Mutating a minibinder against an ArnR1-like winged helix-turn-helix protein

The binder covers a long, mostly helical surface of an ArnR1-like winged helix-turn-helix domain-containing protein from Sulfolobaceae, where leucines, valines and phenylalanines lie among charged side chains. Every structure and binding outcome described here is computed rather than measured.

Target sequence: MNYKIRKRSSIEIILDILKSCEESCNITKVIYEAGINYAVAQKYVNELIKVNVLIVEGEGNKKLYKLTEKGKVLKEHLEEFLELRNKLELEREKLKELFARSMIL

Starting binder, 93 residues: QKFSFLLKGNEEDAEDVMDLAAFRGDKAAKFLKSVVKGDSDYIKEVKKKLIKKAKEKAKEFEKLSKKTKDSEIKSLLVKWAKGYKKVVEALLQ

Computed backbone of the complex, before any changes:
Amino acid sequence: MNYKIRKRSSIEIILDILKSCEESCNITKVIYEAGINYAVAQKYVNELIKVNVLIVEGEGNKKLYKLTEKGKVLKEHLEEFLELRNKLELEREKLKELFARSMIL
Amino acid sequence: QKFSFLLKGNEEDAEDVMDLAAFRGDKAAKFLKSVVKGDSDYIKEVKKKLIKKAKEKAKEFEKLSKKTKDSEIKSLLVKWAKGYKKVVEALLQ
């Protein structure tokens, strides 16, 4: 069934998590705002903590996550990347159109 | 900064970042370098594949530019070839 799930890429999911935690977040906010289940949310959050993108405060059901400075830099990069992806795709389509017009391809 | 964890499970995203760096210059190149930063065998393999692909794209677009008589198309192909050459230089640093 994995080929039928045309989900967001990992980069898109990570950005949604980072947006959810811009000031702070808990696991429930991440689940709701990133549109992912608990297991997936916990997996991503644990990895982001491991690589120092998120920092955790508190324990148990009182855990809050916040962006580190590295996390803020990553969020900015991912926002820029996704914002420019459409422009890159348009330039690729323009080149294809120009090739078809020239009859060289 | 080290963002190589982004590559786990999807090398296609690395190619998209590489293409963005070729078209959009220094800021995207810095991000590309941060994504392939590290000493793991996996990261080295991805970086090597990207260098190979960027060289191939530069050569392909340069070759096509010499076969194209349309000046607008020729200019775009030259621009794309130069962009990928700059990506190769950035990745080899």

Each variant is made from, and compared with, the best design so far, called the template. Mutations are always in the binder.

Problem 1. State how mutating lysine 2 to tyrosine alters the predicted interaction with the target.

Solution. The predicted interaction is diminished, so the template stays. Lys2, in the binder's opening loop, makes a backbone hydrogen bond to target Lys70. Tyrosine could in principle do the same, but the variant cannot be placed reliably on the target, leaving the cause unclear.

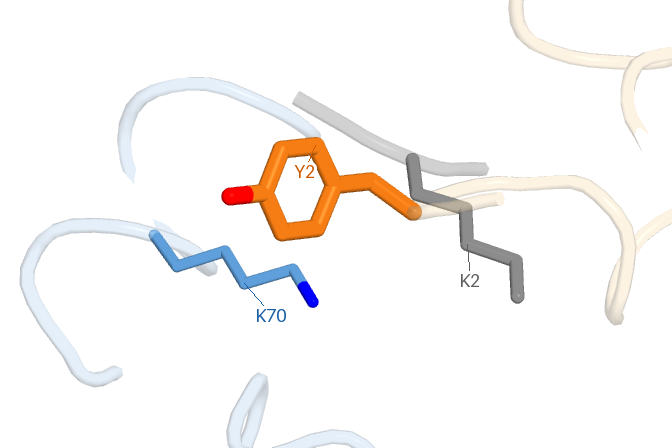
Lysine 2 to tyrosine beside target Lys70, with the old side chain gray, the new one orange and the target's residues blue. Throughout, dashed lines are the polar contacts of just the one model drawn; the discussion ignores those that don't recur across predictions.

Problem 2. Does phenylalanine 3 to proline leave predicted binding unchanged?

Solution. No, predicted binding goes down. In the same loop, Phe3 rests against target Lys70, Val73 and Leu74. The variant's binding geometry is uncertain, but proline removes a broad aromatic surface and restricts the backbone, and either could hurt.

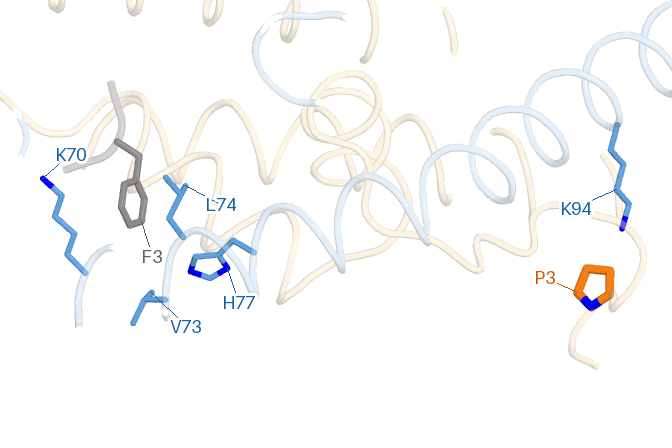
Phenylalanine 3 to proline, overlaid on the template's pose, near target Lys70, Val73, Leu74 and His77.

Problem 3. Please say whether phenylalanine 5 to tyrosine is expected to lose or gain affinity relative to the template.

Solution. It is expected to lose affinity. The binder's loop residue Phe5 nestles among target Leu48, Val51, Val53 and Leu74. No dependable arrangement emerges with tyrosine, whose hydroxyl may be costly to bury among these nonpolar side chains.

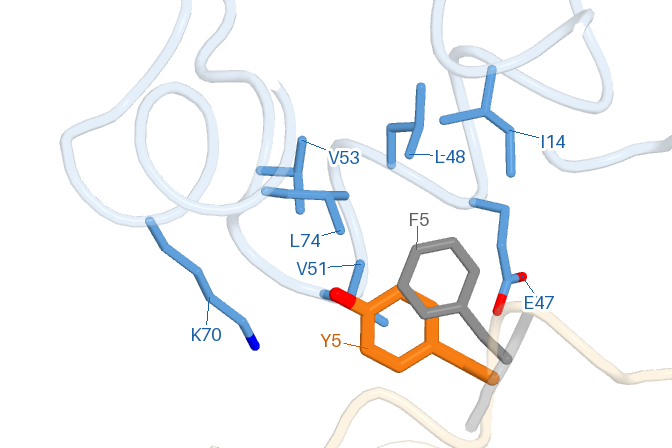
Phenylalanine 5 to tyrosine among target Leu48, Val51, Val53 and Leu74.

Problem 4. Glycine 83 to serine: keep or toss?

Solution. Toss; modelled binding worsens. Gly83, in binder helix 4, has no lasting contact with the target, and the serine variant's placement is uncertain. The contacts do not explain the loss, though an added side chain might crowd the binder's own fold.

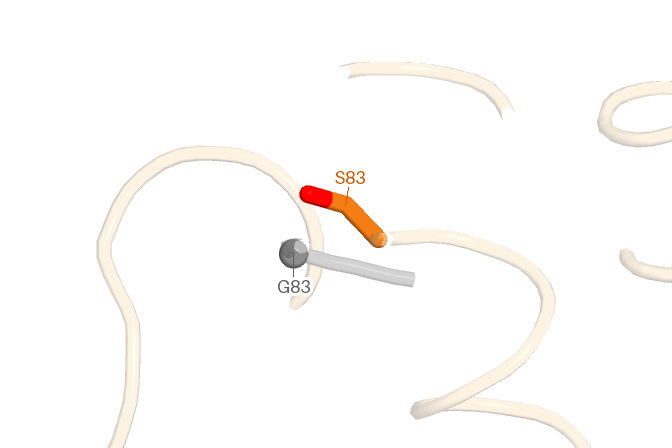
Glycine 83 to serine, with no target residue near enough to draw.

Problem 5. Classify the effect of isoleucine 73 to leucine on predicted affinity: enhancing, neutral or detrimental?

Solution. Strongly enhancing in the prediction, and this variant becomes the template. Both side chains reach from helix 4 to target Leu98 and Phe99, so the contact changes lie elsewhere. Binder Asp70 gains a salt bridge to target Arg101, while binder Glu72 pairs with target Lys94 and touches Leu98. Binder Asp19 stops packing against target Arg92, and binder Lys27 loses its salt bridge to target Glu80. Leucine branches farther from the backbone and suits helices better than isoleucine, which may help this end of the helix settle against the target.

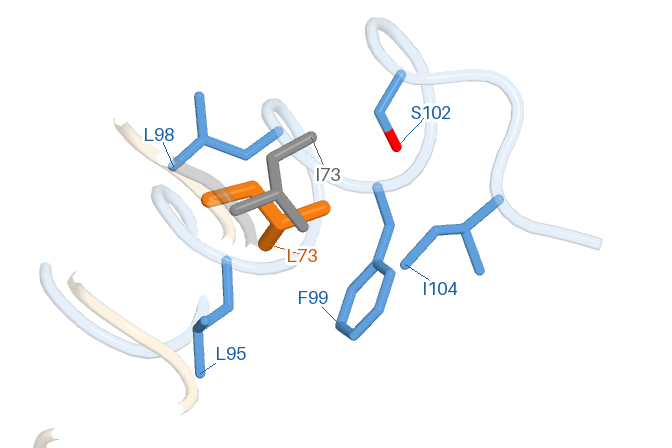
Isoleucine 73 to leucine near target Leu95, Leu98, Phe99 and Ser102.

Problem 6. State how asparagine 10 to tyrosine, together with glutamate 72 to leucine, alters the computed interaction.

Solution. The computed interaction is greatly diminished. In the template, loop residue Asn10 only grazes target Ser10, while Glu72 in helix 4 forms salt bridges with target Lys94 and Arg101 and lies against Leu98. Leucine cannot make those bridges, but with two mutations and no trustworthy model of the complex, neither can be singled out.

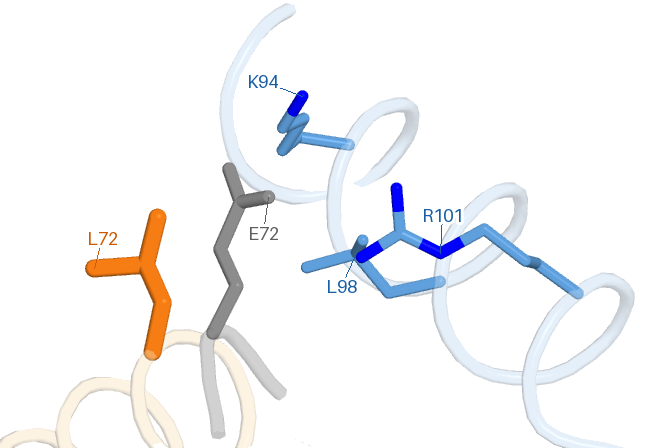
Glutamate 72 to leucine, overlaid on the template's pose, near target Lys94, Leu98 and Arg101.

Problem 7. Do phenylalanine 3 to valine and tryptophan 80 to arginine together leave predicted binding unchanged?

Solution. No, predicted binding falls sharply. The template's Phe3 spans target Lys70, Val73, Leu74 and His77, whereas valine reaches only Leu74. In helix 4, Trp80 covers target Leu88, Glu91 and Leu95 and hydrogen-bonds to Glu91; arginine replaces all this with a salt bridge to Glu91. Binder Lys2 also loses its backbone hydrogen bond. Both mutations remove aromatic packing, and new contacts with target Ser9, Ile11 and Ile14 apparently cannot compensate.

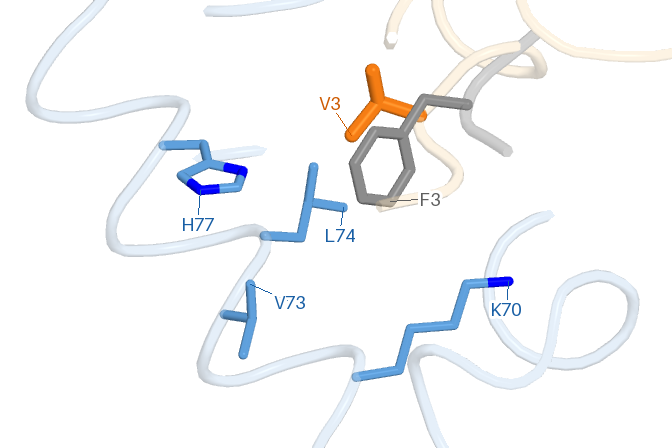
Phenylalanine 3 to valine beside target Lys70, Val73, Leu74 and His77.

Problem 8. Would phenylalanine 3 to histidine lose or gain predicted affinity?

Solution. It loses a great deal of predicted affinity. Like valine, histidine keeps only target Leu74 among the partners of Phe3, and binder Gln1 comes away from target Lys70. Histidine is aromatic but smaller and more polar, which suggests that this site needs hydrophobic bulk and that a ring alone is insufficient.

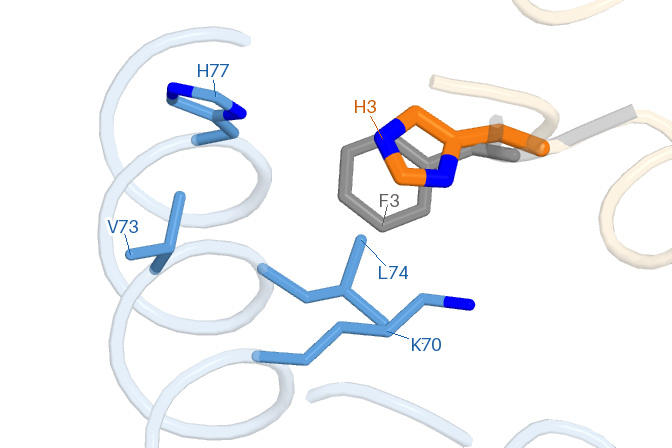
Phenylalanine 3 to histidine beside target Lys70, Val73, Leu74 and His77.

Problem 9. Glutamate 72 to tyrosine: keep or toss?

Solution. Toss; predicted binding worsens. Tyrosine leans on target Lys94 and hydrogen-bonds to it, but gives up glutamate's salt bridges to Lys94 and Arg101 and its contact with Leu98. Binder Asp70 also loses its bridge to target Arg101. The cost may come from this wider disturbance of the patch.

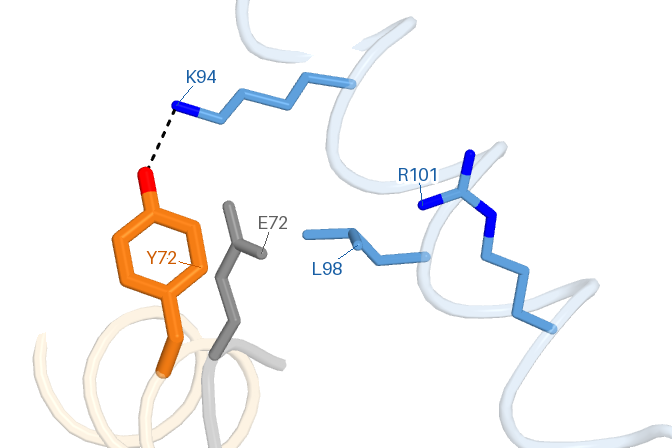
Glutamate 72 to tyrosine near target Lys94, Leu98 and Arg101.

Problem 10. Is leucine 20 to valine enhancing, neutral or detrimental to modelled affinity?

Solution. Enhancing in the model, and Val20 joins Leu73 in the template. From helix 1, leucine contacts target Phe81 and Leu84; valine keeps both and adds Arg85. Binder Lys79 gains a salt bridge to target Glu91, although binder Asp16 loses target Phe81 and Arg92, and binder Asp19 loses target Leu88. The shorter side chain may let the helices fit together more comfortably.

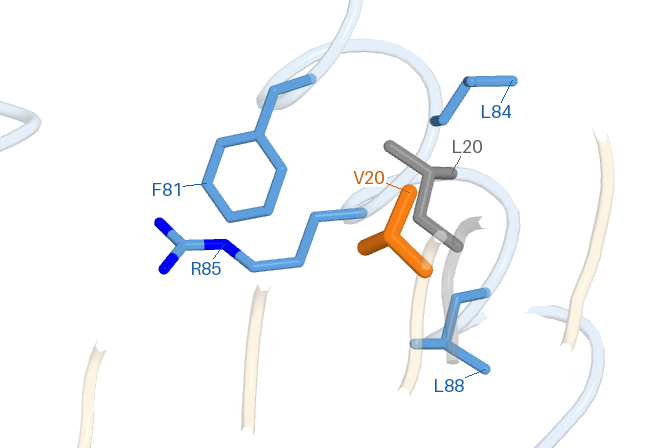
Leucine 20 to valine facing target Phe81, Leu84, Arg85 and Leu88.

Problem 11. State how valine 20 to methionine, with tryptophan 80 to arginine, alters the predicted interaction.

Solution. The predicted interaction is diminished. Methionine touches the same target residues as valine. Arginine exchanges tryptophan's hydrogen bond to target Glu91 for a salt bridge and loses Leu88. Binder Lys79 no longer pairs with that glutamate, while binder Asp16 regains target Phe81. Extra bulk at position 20 or the exchange at position 80 could be responsible.

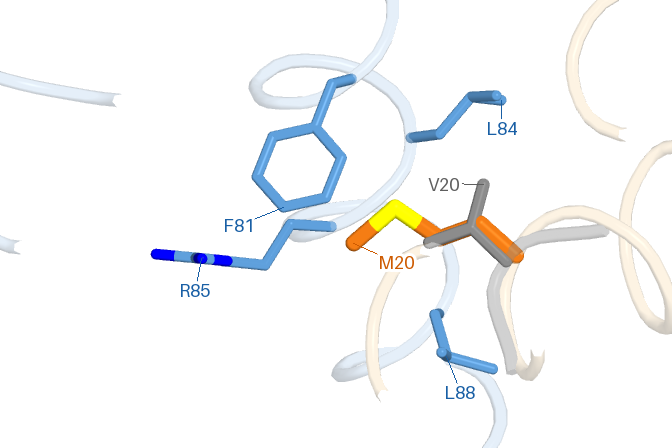
Valine 20 to methionine facing target Phe81, Leu84, Arg85 and Leu88.

Problem 12. Do phenylalanine 3 to glutamine and phenylalanine 31 to glutamine together leave computed binding unchanged?

Solution. No, computed binding drops steeply. Phe3 covers the target's Lys70 to His77 patch, and Phe31, in binder helix 2, lies against target His77, Leu78 and Phe81. Neither glutamine holds a stable contact. Binder Phe5 also slips from target Leu48 and Val53, and binder Lys2 loses its hydrogen bond. The polar replacements probably loosen this whole hydrophobic region, though their shares cannot be separated.

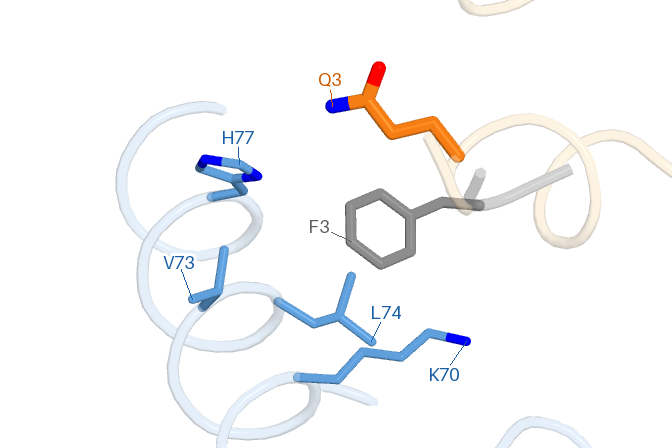
Phenylalanine 3 to glutamine beside target Lys70, Val73, Leu74 and His77.

Problem 13. Please say whether glutamate 72 to isoleucine loses or gains predicted affinity.

Solution. Neither a clear gain nor a clear loss is predicted, so Glu72 stays. Isoleucine retains target Leu98 but forfeits the bridges to Lys94 and Arg101, and binder Lys79 loses its bridge to target Glu91. Charge at position 72 therefore seems dispensable in this template. Unlike tyrosine, isoleucine preserves the Leu98 contact and binder Asp70's salt bridge, which may explain the difference.

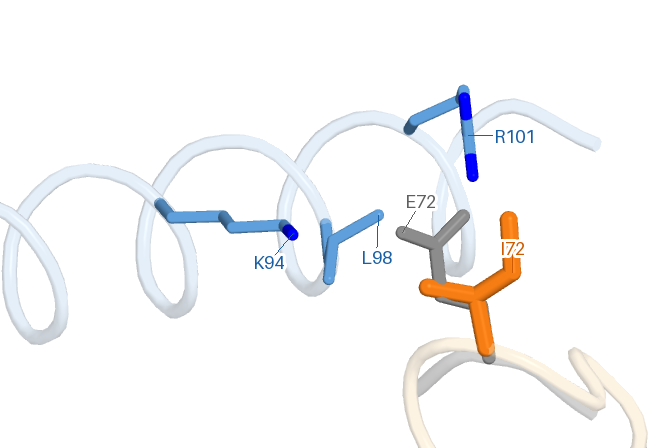
Glutamate 72 to isoleucine near target Lys94, Leu98 and Arg101.

Problem 14. Leucine 77 to alanine: keep or toss?

Solution. Either; predicted binding is about the same, and the template retains Leu77. This helix 4 leucine touches target Phe99, a contact that alanine does not maintain. Binder Trp80 meanwhile picks up target Leu95, so the lost packing may be minor or offset.

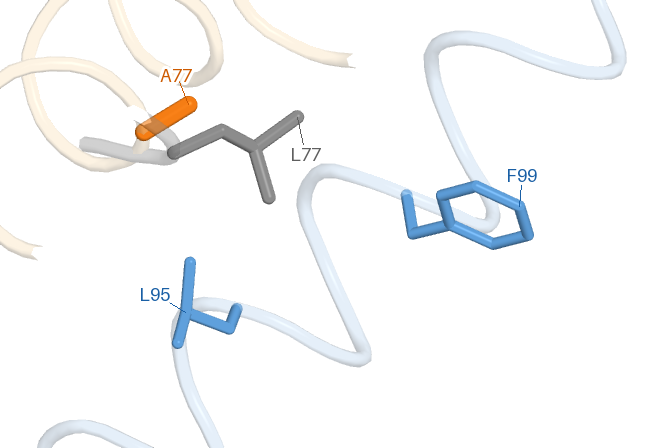
Leucine 77 to alanine near target Leu95 and Phe99.

Problem 15. Classify the effect of aspartate 70 to tyrosine on computed affinity: enhancing, neutral or detrimental?

Solution. Roughly neutral as computed, so Asp70 stays. This loop residue trades its salt bridge with target Arg101 for a hydrogen bond to it and packing against Leu98, Arg101 and Ser102. Binder Asp16 also meets target Arg85. The added surface plausibly just balances the lost charge pair.

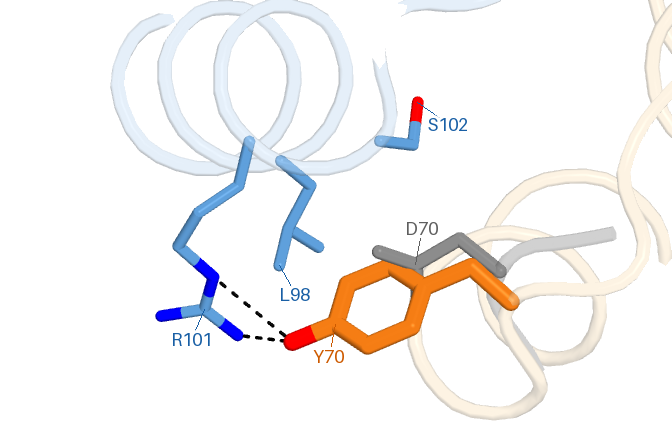
Aspartate 70 to tyrosine near target Leu98, Arg101 and Ser102.

Problem 16. State how valine 17 to phenylalanine, with tryptophan 80 to arginine, alters the predicted interaction.

Solution. The predicted interaction is enhanced, and both mutations enter the template. In helix 1, Val17 touches only target Phe81, whereas phenylalanine spans Phe81 and Ile11. Arg80 again replaces tryptophan's packing and hydrogen bond with a salt bridge to target Glu91. Binder Leu6 gains target Ile11, binder Phe31 gains target Leu74, and binder Thr68 hydrogen-bonds to target Ser102. Binder Asp13 leaves target Ile11, and binder Lys79 loses its bridge. Since Arg80 also appears in two poorer variants, the larger ring at position 17 is a tempting explanation, but neither mutation is tested alone.

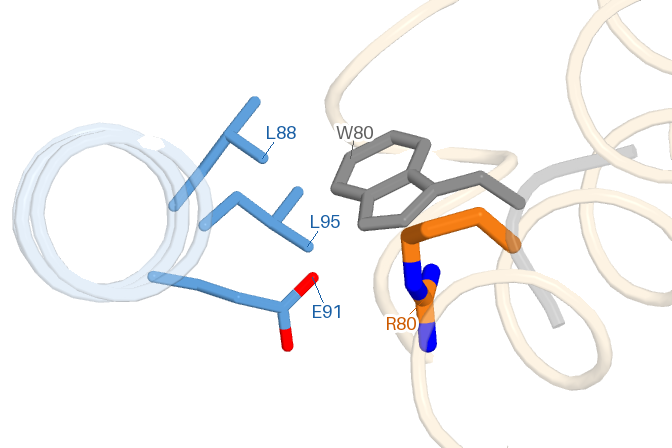
Tryptophan 80 to arginine near target Leu88, Glu91 and Leu95.

Problem 17. Does arginine 80 to alanine leave predicted binding unchanged?

Solution. No, predicted binding goes down, so Arg80 stays. Alanine loses the bridge to target Glu91 and makes no lasting contact of its own. Binder Arg24 now pairs with that glutamate and touches target Lys87, which binder Phe23 releases. This rearrangement apparently falls short of what arginine supplies from position 80.

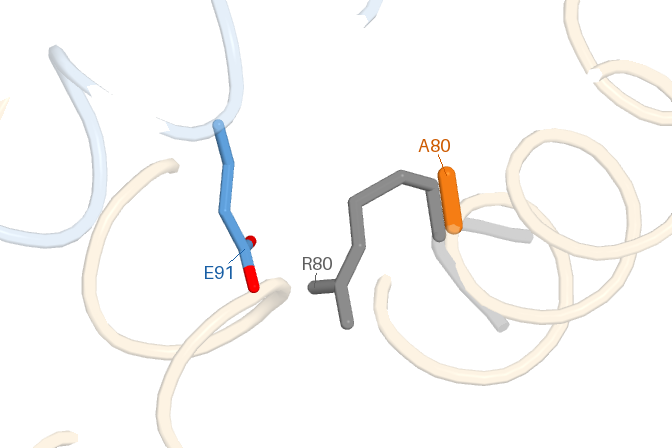
Arginine 80 to alanine near target Glu91.

The best design overall is variant 16, predicted to bind far better than the start. It carries valine 17 to phenylalanine, leucine 20 to valine, isoleucine 73 to leucine and tryptophan 80 to arginine.

Final sequence: QKFSFLLKGNEEDAEDFMDVAAFRGDKAAKFLKSVVKGDSDYIKEVKKKLIKKAKEKAKEFEKLSKKTKDSELKSLLVKRAKGYKKVVEALLQ

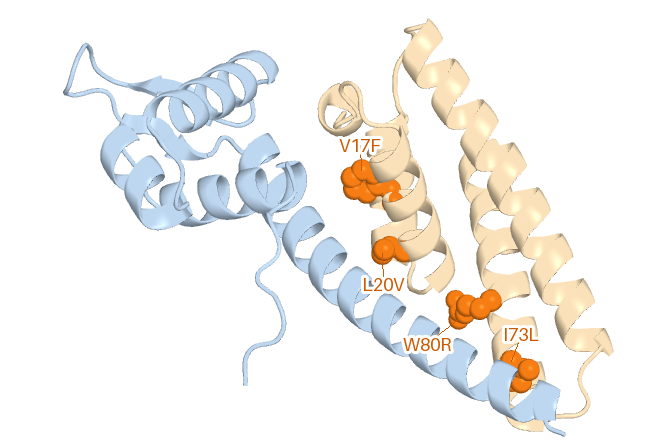
The final complex, with the target pale blue, the binder pale orange and the side chains that differ from the start as orange spheres.

Against this target, the predictions favor large nonpolar rings around target Leu74, supplied by binder Phe3 and Phe5 and probably Phe31. Every variant that replaces one of them fares worse, so smaller or more polar residues are best avoided there. Around target Phe81, they favor compact valine at binder position 20, along with phenylalanine at 17, at least when paired with Arg80. Facing target Glu91, that arginine is preferred to alanine, though it is not shown to beat tryptophan on its own.

At target Leu98 and Phe99, the predictions strongly favor leucine over isoleucine at binder position 73, suggesting that shape matters even between equally sized hydrophobic residues. Nearby binder positions are more forgiving: 70 accepts aspartate or tyrosine, 77 leucine or alanine, and 72 glutamate or isoleucine. The predictions disfavor tyrosine at 72 and, for less clear reasons, tyrosine at 2 and serine at 83.